User: The target is an OB-fold domain-containing protein from Listeria.

Target sequence: MNLFLDGGAFSLYEYIKGTVTDISPEYIVIETGHIGYQIITGNPFSFSSLEGKETKVYLYQHVREDNISLFGFQTSEERYLFKKIAWRVWNWTEKCIGDYCCG

Starting minibinder: SIAEEMAKQAVEVLKEEYPLDDEEAKEIYEKFVEEFEEMNEGGDFEYAFPKVIPKIVQDFIKKKRQ

Predicted starting complex, target first:
């Protein structure tokens, strides 16, 4: 099971389109339909020029027992590459960290 | 190291999706090694990957489009 791709049989959220209303060190907030959605990103300050503007952000949903998180990407290409890289690297670690000699 | 092998896997994906010369591949490999070494010290891969990998990928895509 690939933990980075498993939100069930399919992802609930493809993207969100709304206004960037807040930028914090780990996340941005996009407001749409009177709801502000916290979107986690590795580079939240890259959105500084977009604050107050309508923005489309592609989403990756991550579900834990005690947390549901939304991670954001500016383009679908970025999300695609993230998913492919994460799957490849995680699959390698799953096979090799447990088997020390997979090298 | 573990971080070096993780970076090798990440660079292989980029090579499958983009033409990369040896200098580009070495540069991005070193960036992945650095980030994965720091991430591995923290240990929460499930939460770290979607923050760490996009940082490198976003920069890489911007450079390719210049």
């Amino acid at each position: 099971m690939n933990l980075f791709l498993d939100g069930g049989a399919f992802s609930l959220y493809e993207y969100i389109k709304g206004t960037v209303t807040d930028i914090s060190p780990e996340y941005i907030v996009i407001e749409t339909g009177h709801i502000g959605y916290q979107i986690i990103t590795g580079n939240p300050f890259s959105f500084s020029s977009l604050e107050g503007k309508e923005t489309k952000v592609y989403l990756y949903q991550h579900v834990r027992e005690d947390n549901i998180s939304l991670f954001g990407f500016q383009t679908s290409e970025e999300r695609y590459l993230f998913k492919k890289i994460a799957w490849r690297v995680w699959n390698w670690t799953e096979k090799c960290i447990g088997d020390y000699c997979c090298g | 190291s573990i971080a070096e092998e993780m970076a090798k896997q990440a660079v292989e994906v980029l090579k499958e999706e983009y033409p990369l010369d040896d200098e580009e591949a070495k540069e991005i490999y070193e960036k992945f090694v650095e980030e994965f070494e720091e991430m591995n010290e923290g240990g929460d891969f499930e939460y770290a990957f979607p923050k760490v990998i996009p940082k490198i990928v976003q920069d890489f895509i911007k450079k390719k489009r210049q």

All structures and binding effects here are predictions from computer-modelled interfaces, not measurements.

What does p.Tyr47Met + p.Ile53Val do to the binder?

Model: It is predicted to be harmless. In helix 3, Met47 keeps the target's Arg64 but gives up Ile40 and Phe71, while Val53 holds Phe82 and Ile85 without reaching Ala86. The lost contacts seem dispensable, and the starting design remains the running best.

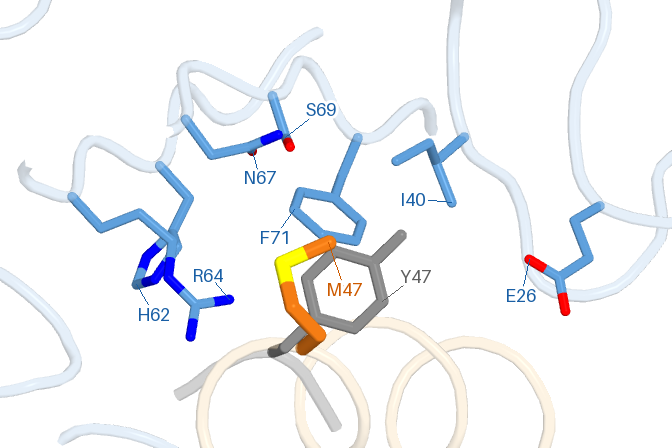
p.Tyr47Met near target Ile40, Arg64 and Phe71, with the old side chain gray, the new one orange and target residues blue. These views use one predicted model apiece and draw its polar contacts as dashes; the description keeps to bonds found in a majority of the models.

User: What about p.Glu17Met + p.Phe49Leu?

Model: Predicted binding is unchanged. Met17, in helix 1, trades a hydrogen bond to target Tyr80 and a salt bridge to Lys84 for nonpolar contact with both. Leu49, in helix 3, retains Phe4 but leaves Ala86, Val89 and Trp90.

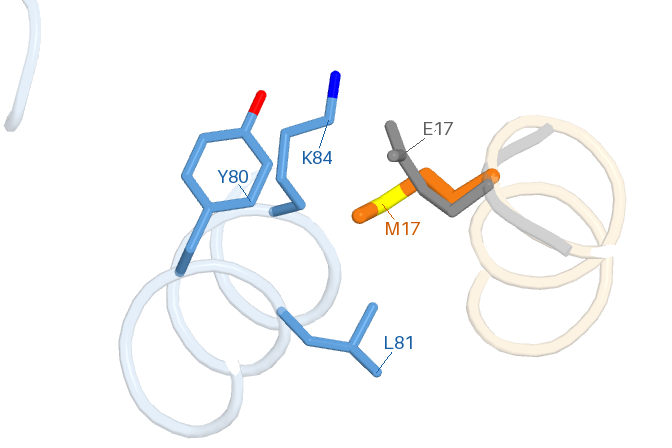
p.Glu17Met beside target Tyr80, Leu81 and Lys84.

User: And p.Tyr18Asn + p.Phe45Ala?

Model: This variant is expected to be a weaker binder. The loop residue Tyr18 hydrogen-bonds to target Glu77 and rests against Leu81, whereas asparagine finds no lasting partner. In helix 3, Ala45 loses Thr93 and only grazes Trp90. Lost hydrophobic bulk at either position could be responsible.

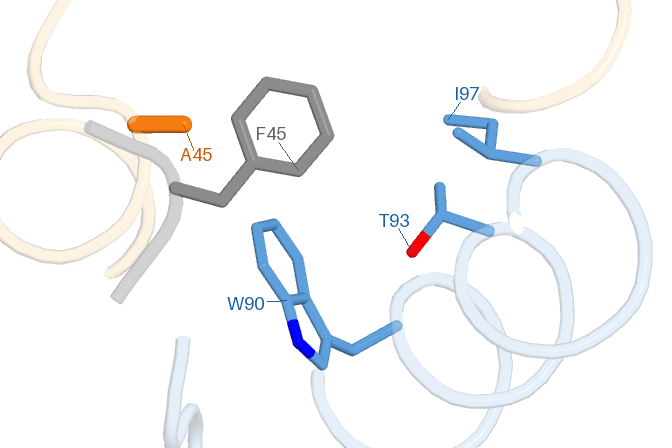
p.Phe45Ala near target Trp90 and Thr93.

User: How does p.Phe32Ile + p.Tyr47Met fare?

Model: It is expected to hurt. Phe32, in helix 2, brushes target Ile85, which isoleucine misses, and Met47 hardly reaches Arg64. Since Met47 is tolerated in the first variant, suspicion falls on Ile32, which may support the binder's fold less well.

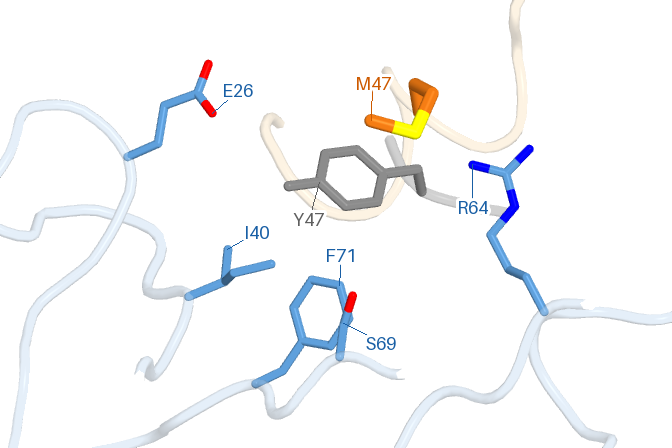
p.Tyr47Met amid target Ile40, Arg64 and Phe71.

User: What happens with p.Glu5Asp + p.Gln9Arg?

Model: The pair is predicted to be harmless. Both helix 1 positions still lie against target Trp92, and Arg9 keeps Val89, suggesting that these contacts tolerate different polar side chains.

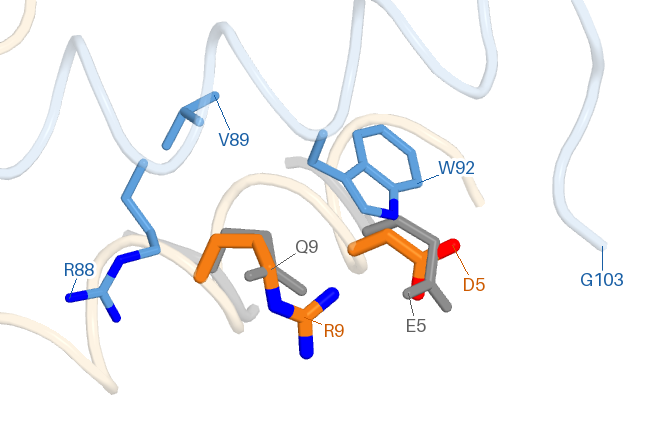
p.Glu5Asp + p.Gln9Arg near target Val89 and Trp92.

User: And p.Phe45Tyr + p.Pro54Met?

Model: Predicted binding stays level. Tyr45 shifts from target Thr93 to Trp90. Met54, in helix 3, keeps proline's partners Phe73 and Phe82 and adds Ile40, Thr41 and Phe71, yet the broader contact brings no net gain.

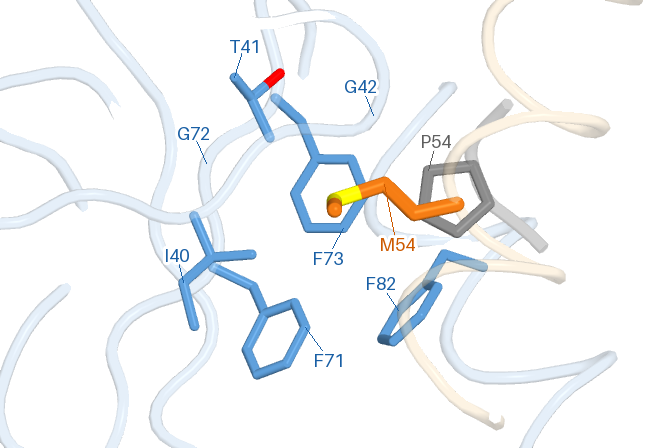
p.Pro54Met among target Ile40, Phe71, Phe73 and Phe82.

User: What about p.Ile2Leu + p.Lys51Thr?

Model: No change in binding is expected. Leu2, in helix 1, meets target Trp92 as isoleucine does. Thr51, in helix 3, loses Ile40 and the Glu26 salt bridge but keeps Phe71 and gains Gly42, so that charge pair appears optional.

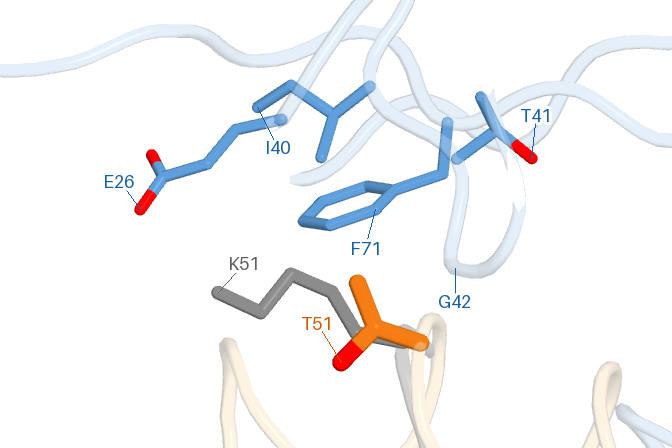
p.Lys51Thr near target Glu26, Gly42 and Phe71.

User: How about p.Pro50Met + p.Ile53Phe?

Model: Predicted binding is reduced. Met50 extends from helix 3 beyond target Phe71 and Phe82 to Tyr60 and His62, while Phe53 loses Ala86. The binder's Ile2 and Met6 also lose target Trp92, so the added bulk may alter how the helices sit.

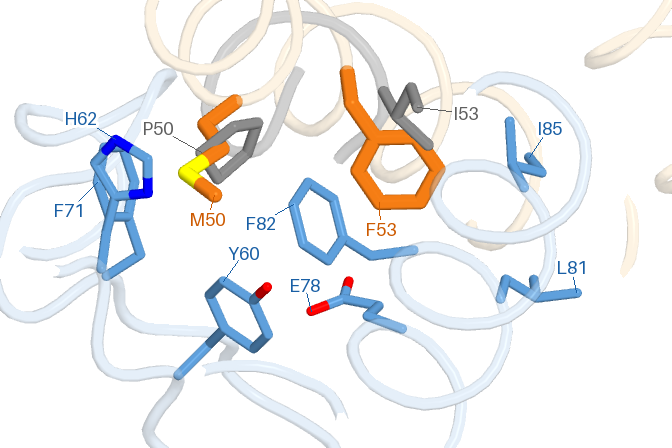
p.Pro50Met + p.Ile53Phe facing target His62, Phe71, Phe82 and Ile85.

User: What does p.Phe49Tyr + p.Lys55Asn do?

Model: It is predicted to be harmless. Tyr49 loses target Phe4, but its ring still covers Ala86, Val89 and Trp90. Asn55, in helix 3, touches Gly42 just as lysine does.

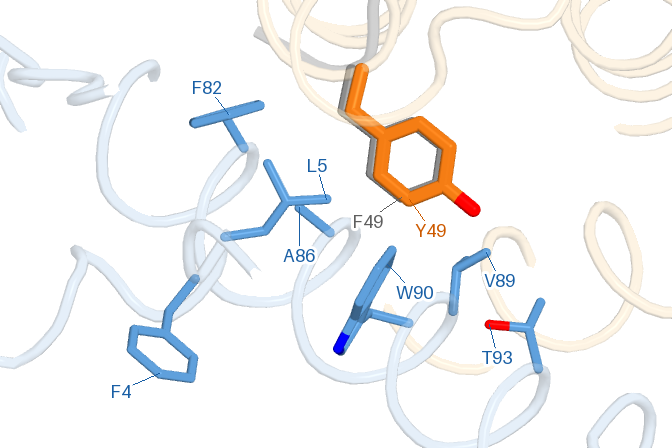
p.Phe49Tyr beside target Ala86, Val89 and Trp90.

User: And p.Leu14His + p.Ile53Val?

Model: This is expected neither to help nor to hurt. His14, though more polar, preserves helix 1's contact with target Leu81 and Ile85. The shorter Val53 retains only Phe82, so the starting design is still the running best.

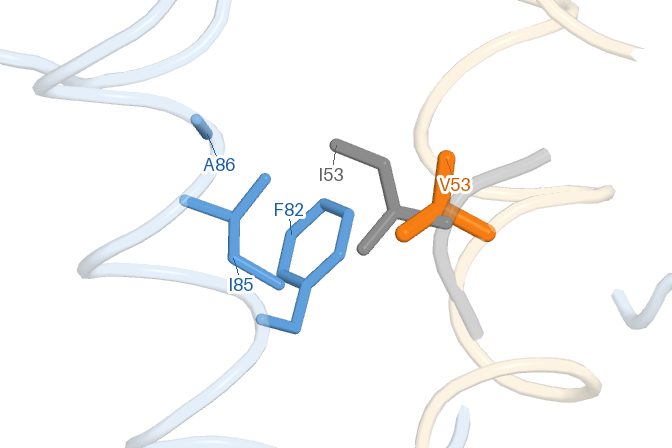
p.Ile53Val near target Phe82, Ile85 and Ala86.

User: What about p.Phe49Met + p.Pro54Ala?

Model: Predicted binding is improved, making this the running best. Met49 keeps target Val89 and Trp90 while releasing Phe4 and Ala86, and Ala54 keeps Phe82 but not Phe73. Elsewhere, the binder's Glu12 gains a salt bridge to target Arg88. Flexible methionine may fit better, or replacing proline may regularize helix 3, but neither substitution is tested alone.

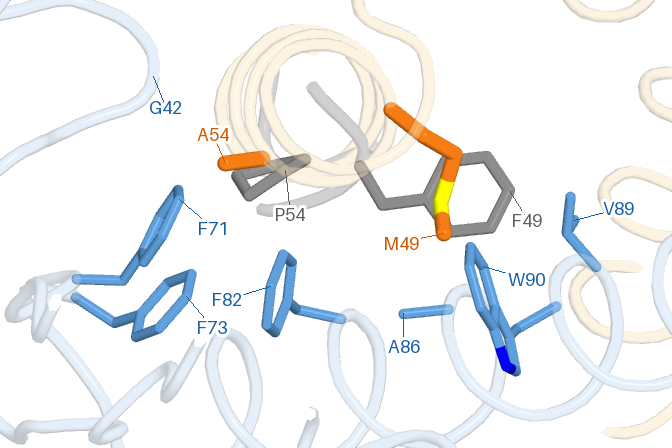
p.Phe49Met + p.Pro54Ala facing target Phe82, Val89 and Trp90.

User: On that background, what does p.Tyr18Phe + p.Lys51Ile do?

Model: It is predicted to be harmless. Phe18 loses the hydrogen bond to target Glu77 but keeps Leu81, and Ile51 loses the Glu26 salt bridge but keeps Phe71. Alongside the Asn18 variant, this suggests that the ring at 18 matters more than its hydroxyl.

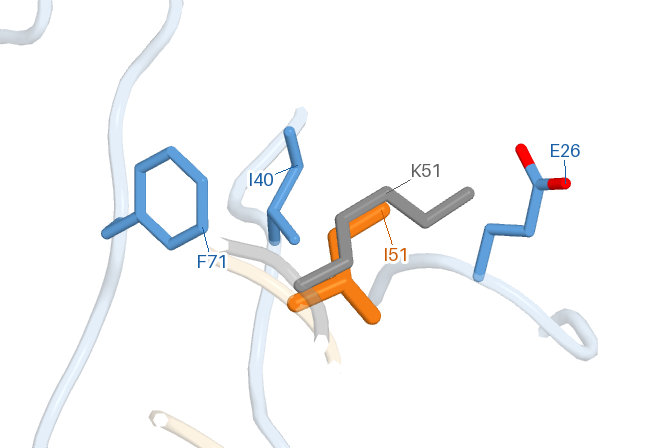
p.Lys51Ile near target Glu26 and Phe71.

User: And p.Ala10Tyr + p.Ile61His?

Model: This is expected to be a much weaker binder. Ala10, in helix 1, only skims target Ile85 and Val89, whereas tyrosine presses against Ile85, and the binder's Leu14 loses that residue. His61, in helix 3, keeps target Glu78 and Leu81 but drops Glu77. Crowding at 10 is plausible, though added polarity at 61 could contribute.

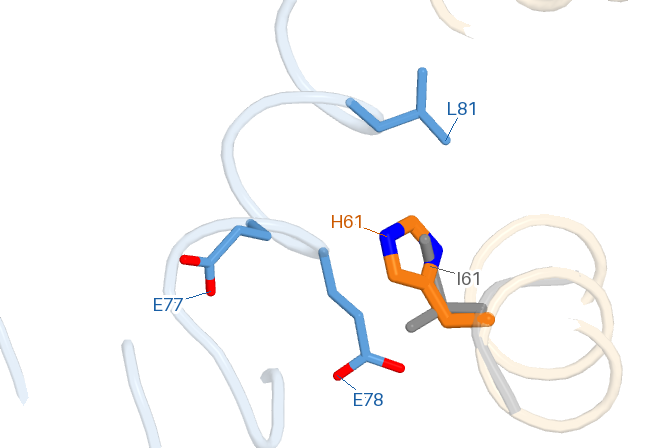
p.Ile61His beside target Glu77, Glu78 and Leu81.

User: How does p.Glu5Tyr + p.Ala54Arg fare?

Model: Predicted binding is sharply reduced. Tyr5 still meets target Trp92, while Arg54 reaches past Phe82 to Thr41, Phe71 and Phe73. Methionine is tolerated there earlier, so a charge buried among phenylalanines is a likelier problem than length, although Tyr5 cannot be excluded.

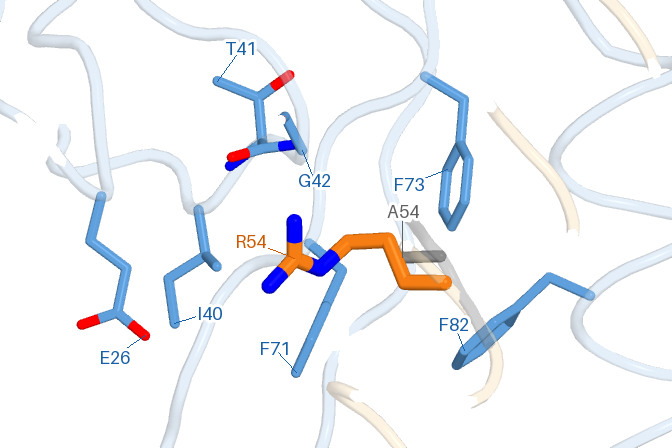
p.Ala54Arg among target Phe71, Phe73 and Phe82.

User: What about p.Glu46Leu + p.Gln58Leu?

Model: The pair is predicted to be harmful. In helix 3, Leu46 keeps target Trp90 but loses Arg64 and a hydrogen bond to Asn2. Leu58 stays against Gly42 and Asn43 but cannot make glutamine's hydrogen bonds to their backbone or to Ser46. Stripping polar contacts from both positions together may be the cost.

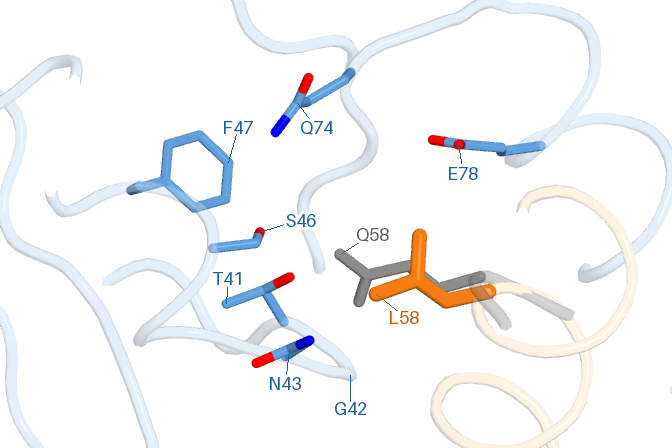
p.Gln58Leu near target Gly42, Asn43 and Ser46.

User: And p.Glu17Leu + p.Glu46Ile?

Model: Predicted binding is unchanged. Leu17 lies against target Tyr80 and Lys84 without glutamate's polar bonds. Ile46, like leucine, keeps only Trp90, so losing Glu46's contacts need not hurt.

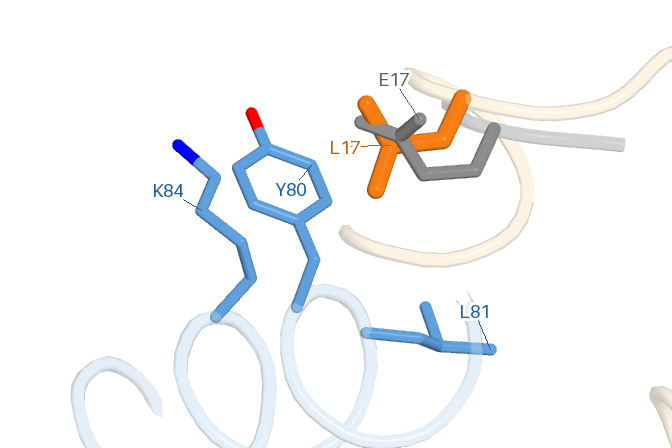
p.Glu17Leu beside target Tyr80 and Lys84.

User: What happens with p.Glu16Trp + p.Gln58Tyr?

Model: It is predicted to be harmless. Trp16, in helix 1, gives up salt bridges to target Lys84 and Arg88 and finds no stable replacement. Tyr58 covers Gly42, Asn43 and Ser46 without hydrogen bonding, so glutamine's bonds also look expendable here.

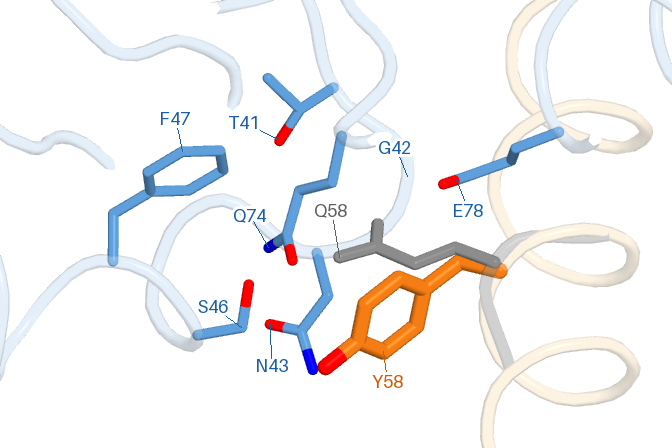
p.Gln58Tyr near target Gly42, Asn43 and Ser46.

User: How about p.Ile2Met + p.Tyr47Met?

Model: This variant is expected to help and becomes the running best. Met2 keeps target Trp92 and adds Thr93. Met47 retains Arg64 and exchanges tyrosine's hydrogen bond to Glu26, present on this background, for contact with Phe71. Earlier Met47 variants bring no gain, so the benefit may come from Met2 or depend on the changes at 49 and 54.

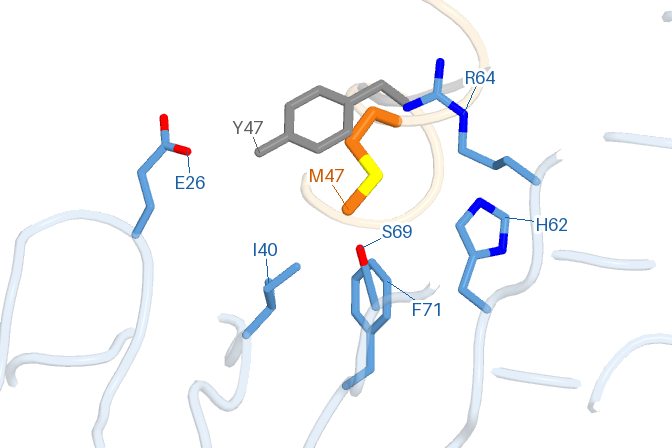
p.Tyr47Met near target Glu26, Arg64 and Phe71.

User: And p.Phe45Leu + p.Gln58Met?

Model: Predicted binding holds steady, so neither substitution is kept. Leu45 preserves contact with target Trp90 and Thr93, suggesting that a ring is unnecessary. Met58 replaces glutamine's hydrogen bonds with nonpolar contact against Gly42, Phe73 and Glu78.

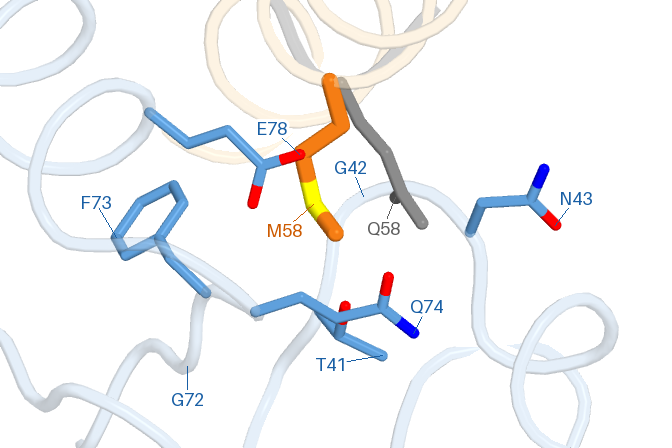
p.Gln58Met among target Gly42, Phe73 and Glu78.

User: Which design is best overall?

Model: The one carrying p.Ile2Met + p.Tyr47Met + p.Phe49Met + p.Pro54Ala, which is expected to be a much stronger binder than the start.

Its sequence: SMAEEMAKQAVEVLKEEYPLDDEEAKEIYEKFVEEFEEMNEGGDFEMAMPKVIAKIVQDFIKKKRQ

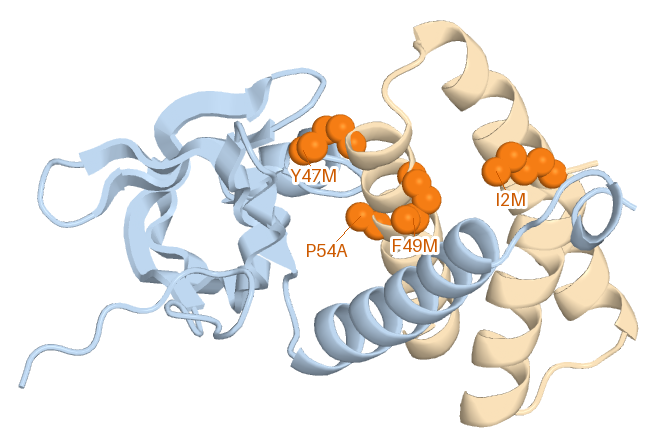
The final complex, with the target pale blue, the binder pale orange and side chains that differ from the start shown as orange spheres.

User: What does this target want from a binder?

Model: The predictions favor well-fitted hydrophobic side chains on two helices. In the binder's helix 1, Met2 and Met6 cover target Trp92 and Thr93, while Val13 and Leu14 meet Ile85. In helix 3, they favor Met47 against target Phe71, Met49 against Val89 and Trp90, and Pro50, Ile53 and a small Ala54 against Phe82. The binder's Val57 and Ile61 cover target Leu81. An aromatic ring at binder position 18 and a sizeable hydrophobic residue at 45 also look worth keeping.

The polar contacts of binder positions 16, 17, 46, 51 and 58 each appear replaceable, though leucines at 46 and 58 together are disfavored. The largest predicted losses accompany Tyr10 with His61 and Tyr5 with Arg54, which argues against crowding position 10 or burying charge at 54. Enlarging 50 and 53 together, shrinking 18 and 45 together, and replacing Phe32 with isoleucine also look unfavorable. Because substitutions come in pairs, these single-position preferences remain inferences.